Biochemist: What surface does the binder cover? The target is a NIPSNAP family protein from Labrys, possibly a single domain, and the binder is a 74-residue minibinder.

Target: MIYQLRIYEIFEHNKAAFHARFRDHAVRIMKTYGFDFVSLWETATPERTEFVYLLRWPDAETMKAAWDRFMADEEWQRIKNETVARDGKMVGAIEDRTMQAVDYAPVI

Starting binder: NNKKIEEMTFEEFKEEFPEEAAEIRAKVAKNFGADSESVAEQVLKNLKKKFKGEKDKEEVRKKLPDAADIAMEP

Here is the predicted structure of the unmutated complex.
């Protein structure tokens, strides 16, 4: 079991559009490719607003295959193009961390 | 070569835009971690489709950075 932490820079001026796109489209499409969401959060610092989500995977091969299929999804490509044309760029810098639970971690 | 982008092979497309392809690979590696080559390949395939009817390679080169940002967005 491995975990994947995703941290997106998002922008205050259009984060409502970002959340609408993620909530109404991305989650549904990602789930069809086997994405397992542990939880999703928003946080902010004085420097930026961040959207954070934690994924769970049985192994790295499954993770890689799911990302390949999701990034190839034509409905998702269309939605990204349409929403950026309408609302502007919604995602800035991205950080990604693949993690393993330590043996004292609570079960999640 | 004055082909439409859709008439190029994928390998020809990558060779026509080598600096752009290299930048995409670097950004995808940052966004998806070190084992991300297949995601980078998929992003490049998506970009080739986006410009399929275009013949003007300099217009594609001008538009590629912004289009790549969208294509790399997860």
């Amino acid at each position: 079991m491995i975990y994947q932490l995703r941290i997106y820079e998002i922008f205050e001026h259009n984060k409502a559009a970002f959340h609408a796109r993620f909530r109404d489209h991305a989650v549904r499409i990602m789930k069809t490719y086997g994405f397992d969401f542990v939880s999703l959060w928003e946080t902010a610092t004085p420097e930026r607003t961040e959207f954070v989500y934690l994924l769970r995977w049985p192994d790295a091969e499954t993770m890689k295959a799911a990302w390949d299929r999701f990034m190839a999804d034509e409905e998702w490509q269309r939605i990204k193009n349409e929403t950026v044309a309408r609302d502007g760029k919604m995602v800035g810098a991205i950080e990604d961390r693949t993690m393993q639970a330590v043996d004292y971690a609570p079960v999640i | 070569n004055n082909k439409k982008i859709e008439e190029m092979t994928f390998e020809e497309f990558k060779e026509e835009f080598p600096e752009e392809a290299a930048e995409i690979r670097a950004k995808v590696a940052k966004n998806f971690g070190a084992d991300s080559e297949s995601v980078a390949e998929q992003v490049l395939k998506n970009l080739k489709k986006k410009f399929k009817g275009e013949k003007d390679k300099e217009e594609v080169r001008k538009k590629l950075p912004d289009a790549a940002d969208i294509a790399m967005e997860p």

Structural biologist: It covers a helical stretch of the target from K64 to V84, with R21 nearby, a loop around K89, and strands bearing R6, Y8 and I94. All the structures and changes in binding here are predictions, not measurements.

Biochemist: Substitutions are in the binder, and each candidate is compared with the template, the best design so far. What does F32M do?

Structural biologist: F32, in helix 2, rests against the target's R6, W67 and M71. The candidate scores level with the template and is not adopted. Methionine keeps only the W67 contact, so the ring seems dispensable.

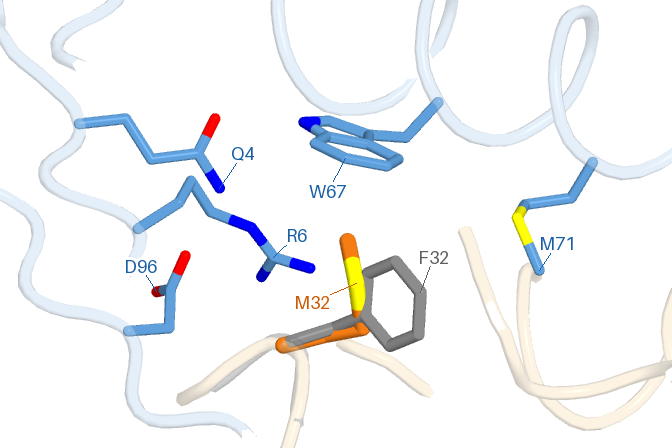
F32M near the target's R6, W67 and M71, with the old side chain gray, the new one orange and target residues blue. These views use one predicted model apiece and draw its polar contacts as dashes; a bond that most other predictions lack is treated as absent in the text.

Biochemist: And D35E/E73Y?

Structural biologist: Both sit in loops. D35 forms a salt bridge with the target's K64, while E73 forms one with R21, touches V91 and has a backbone hydrogen bond with K80. The pair scores below the template. No reliable pose emerges; losing the charge opposite R21 may matter, but either substitution could be responsible.

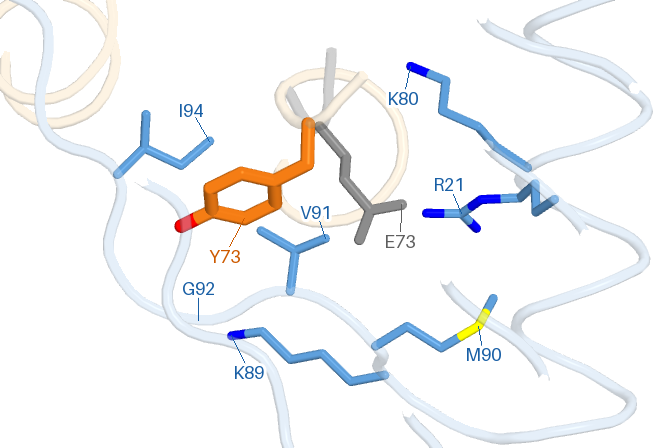
E73Y with the target's R21, K80 and V91.

Biochemist: What about V39G/V43A?

Structural biologist: In helix 3, V39 grazes the target's W67, D68 and M71, and V43 grazes M71. This scores far below the template. Its placement is uncertain, but smaller side chains may leave a gap, and glycine tends to destabilize helices.

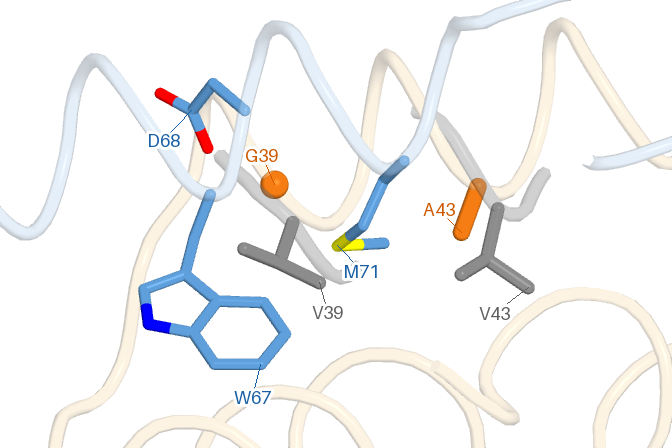
V39G/V43A with the target's W67, D68 and M71.

Biochemist: How does D35F fare?

Structural biologist: It replaces the acid paired with the target's K64, and scores below the template. The ring lies against K64, but that apparently cannot make up for the salt bridge.

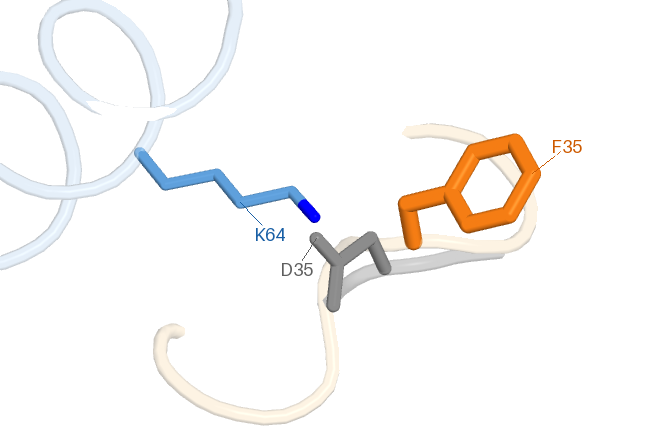
D35F beside the target's K64.

Biochemist: And K30D?

Structural biologist: K30, in helix 2, only brushes the target's I94. The result is about even, so the template stays. Aspartate brushes I94 too, and binder D35 gains packing against K64. Charge seems unimportant at this peripheral position.

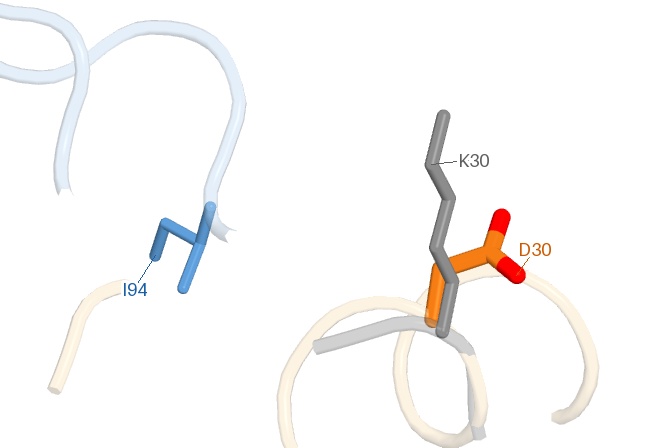
K30D near the target's I94.

Biochemist: What happens with N31Q/P74T?

Structural biologist: N31, in helix 2, touches the target's I94 and has a backbone hydrogen bond with R6. P74, the binder's last residue, lies against Y8, W67 and I94. The candidate scores above the template and replaces it. Q31 keeps the same contacts, while T74 hydrogen bonds to R6 and Y8 and touches W67 and M71. Binder V39 now packs against M71, and F32 no longer does. Threonine's hydroxyl and methyl plausibly suit this partly polar site, though neither substitution is tested alone.

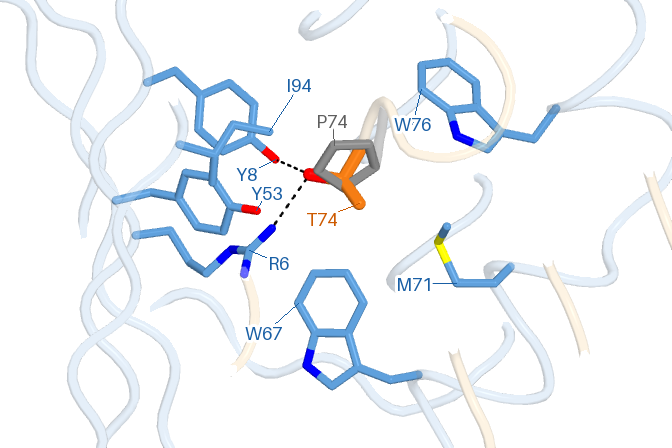
P74T among the target's R6, Y8, W67 and M71.

Biochemist: With those carried forward, what of D35Y/T74D?

Structural biologist: D35 pairs with the target's K64, and T74 has the contacts just described. The candidate falls far below the template, with no dependable pose. It removes a salt bridge and may put a charge among hydrophobic side chains; their effects cannot be separated.

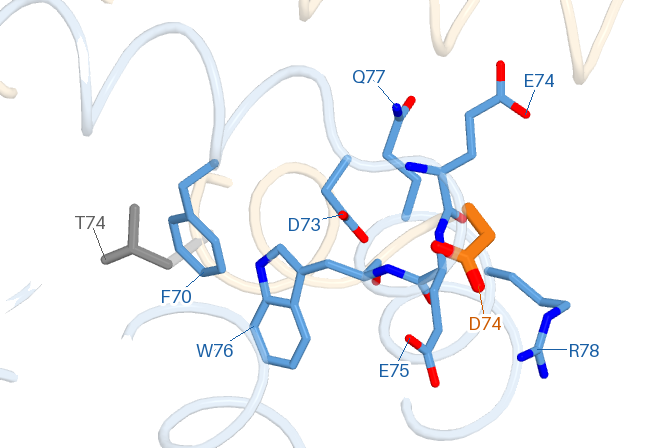
T74D, laid onto the earlier design's pose, with target residues including F70, W76 and Q77.

Biochemist: And I70A/T74I?

Structural biologist: I70, in helix 4, lies against the target's K80, N81 and V84, with a backbone hydrogen bond to K80, while T74 bonds to R6 and Y8. Again the candidate scores far below the template. The pose is unresolved, but alanine offers less packing surface and isoleucine has no hydroxyl, so both could contribute.

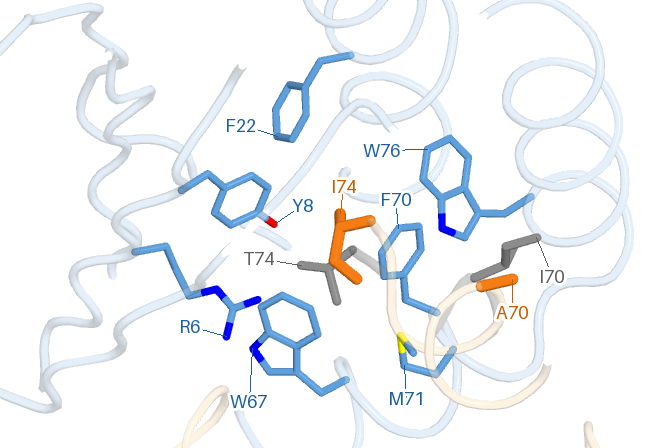
I70A/T74I with target residues including R6, Y8 and W67.

Biochemist: What does V39F give?

Structural biologist: V39 rests on the target's M71. This one scores far below the template. The ring reaches K64, W67 and D68, but hydrogen bonds from binder S38 to D68 and binder N46 to Q77 disappear. It is probably too bulky for helix 3 to sit as before.

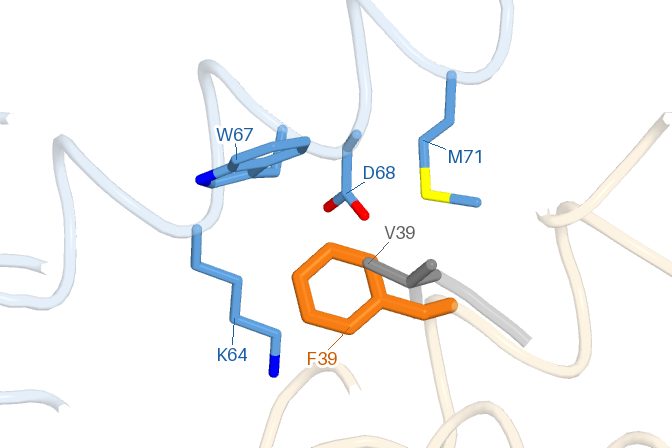
V39F with the target's K64, W67, D68 and M71.

Biochemist: How about E73D?

Structural biologist: E73 engages the target's R21, K80 and V91. Aspartate scores below the template. It keeps all three contacts, although binder N46 loses its bond to Q77. The shorter reach may strain the fit, but the local contacts do not explain the drop.

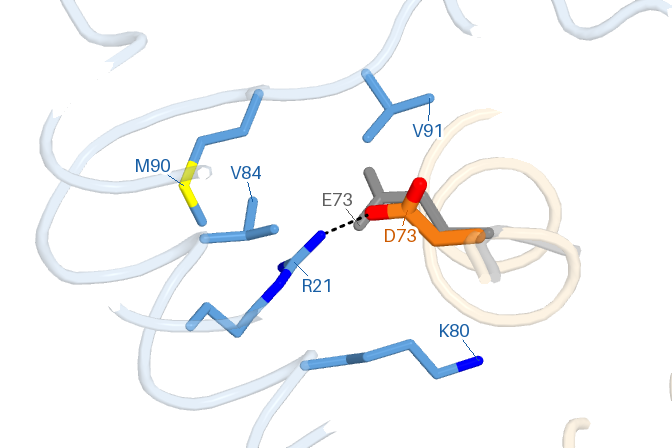
E73D with the target's R21, K80 and V91.

Biochemist: And Q31K?

Structural biologist: Q31 meets the target's I94 and has the backbone bond with R6. The candidate comes in below the template. Lysine retains both, while binder F32 takes over from V39 against M71. A positive charge near R6 may be unfavorable.

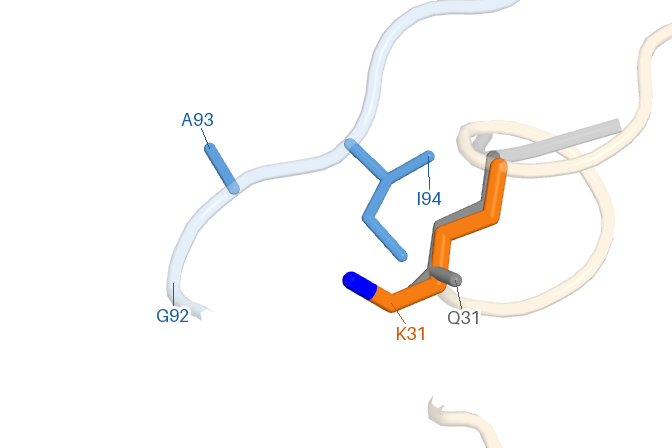
Q31K beside the target's G92, A93 and I94.

Biochemist: What about F32Y?

Structural biologist: In this template F32 touches the target's R6 and W67. Tyrosine scores below it. Those contacts persist and binder T74 gains one with the target's F70, but the D35 salt bridge, the V39 packing on M71 and the N46 bond to Q77 are lost. Accommodating the hydroxyl may shift the binder.

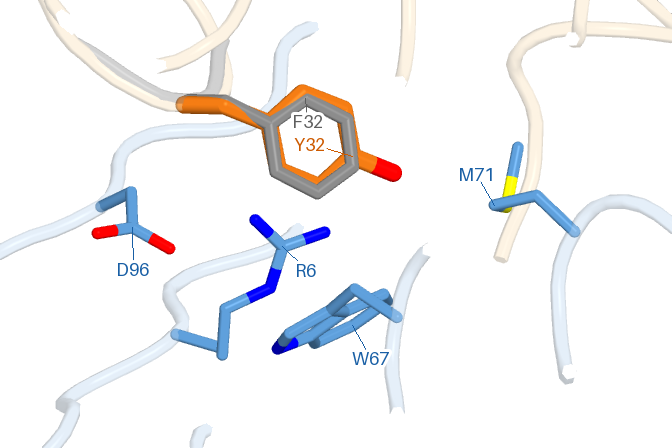
F32Y with the target's R6, W67, M71 and D96.

Biochemist: And K30A?

Structural biologist: K30 makes only glancing contact with the target's I94. The candidate scores on a par with the template, which stays. Alanine still skims I94, and although binder V39 and N46 lose their contact with M71 and bond to Q77 respectively, the position again looks tolerant.

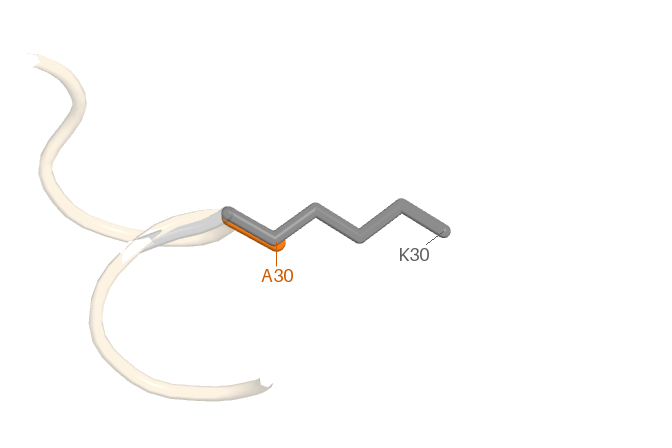
K30A, with no target residue close enough to be drawn.

Biochemist: What comes of Q31W/F32Y?

Structural biologist: Q31 contacts the target's R6 and I94, and F32 its R6 and W67. Together they score far below the template. W31 spreads onto G92 and A93, Y32 adds M71 and binder T74 reaches F70. However, D35 loses its salt bridge, I70 leaves N81 and T74 leaves M71. The drop exceeds that for F32Y alone, suggesting that tryptophan adds crowding.

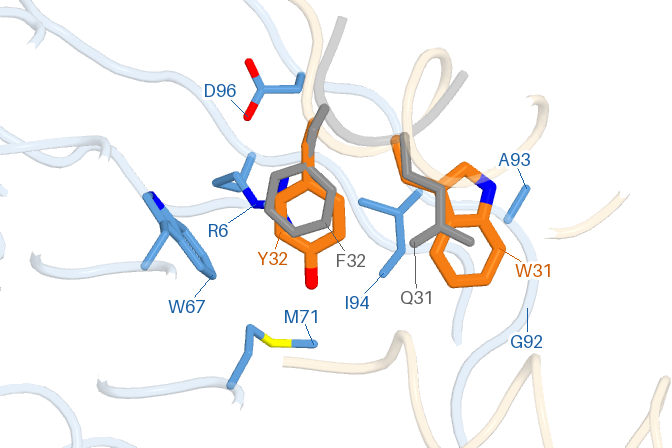
Q31W/F32Y with target residues including R6, W67, G92 and I94.

Biochemist: How does F32M do on this template?

Structural biologist: The ring it replaces lies against the target's R6 and W67. This time it scores above the template and is kept. M32 touches only W67, while binder V39 gains packing on W67 and a backbone hydrogen bond with D68. With Q31 and T74 present, the ring had already left M71, so a flexible side chain may now give up less and let helix 3 settle closer.

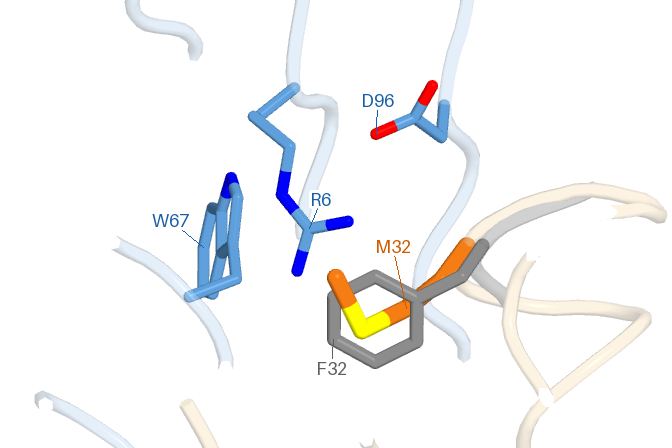
F32M with the target's R6, W67 and D96.

Biochemist: And Q42I?

Structural biologist: Q42, in helix 3, lies against the target's M71 and A72. Isoleucine scores above the template and is adopted. It keeps both contacts and adds packing against D68, although the V39 backbone bond goes. A nonpolar side chain probably suits methionine and alanine better than an amide does.

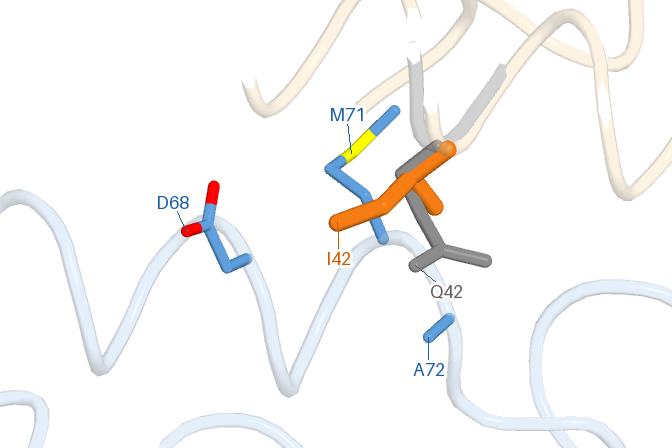
Q42I with the target's D68, M71 and A72.

Biochemist: Which design is best overall?

Structural biologist: The one carrying N31Q/F32M/Q42I/P74T. It scores far above the starting design, and its interface is predicted with confidence.

Final binder: NNKKIEEMTFEEFKEEFPEEAAEIRAKVAKQMGADSESVAEIVLKNLKKKFKGEKDKEEVRKKLPDAADIAMET

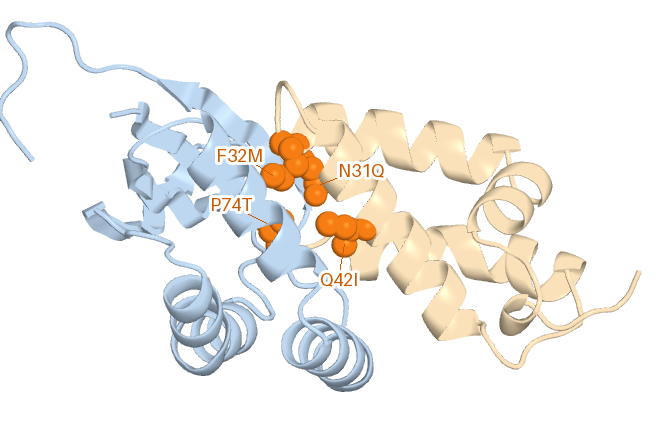
The whole final complex, with the target pale blue, the binder pale orange and side chains that differ from the start as orange spheres.

Biochemist: So what does this target want from a binder?

Structural biologist: The predictions favor moderately sized hydrophobic side chains over the target's W67, M71 and A72, supplied by binder M32, V39 and I42. They favor threonine at 74, bonding to the target's R6 and Y8, together with glutamine at 31. Around these, binder D35 pairs with K64 and E73 with R21, while I70 covers K80, N81 and V84. Binder S38, N46, K49, K50, D69 and A71 add polar contacts but are never varied, and position 30 tolerates both replacements tried.

The predictions argue against phenylalanine at 35 or 39, tyrosine at 32, lysine or tryptophan at 31, and a shorter acid at 73. Shrinking 39 and 43 together also fares badly, as do both pairs that replace T74. Above all, they disfavor added bulk that gains local contacts at the expense of the surrounding salt bridges and hydrogen bonds.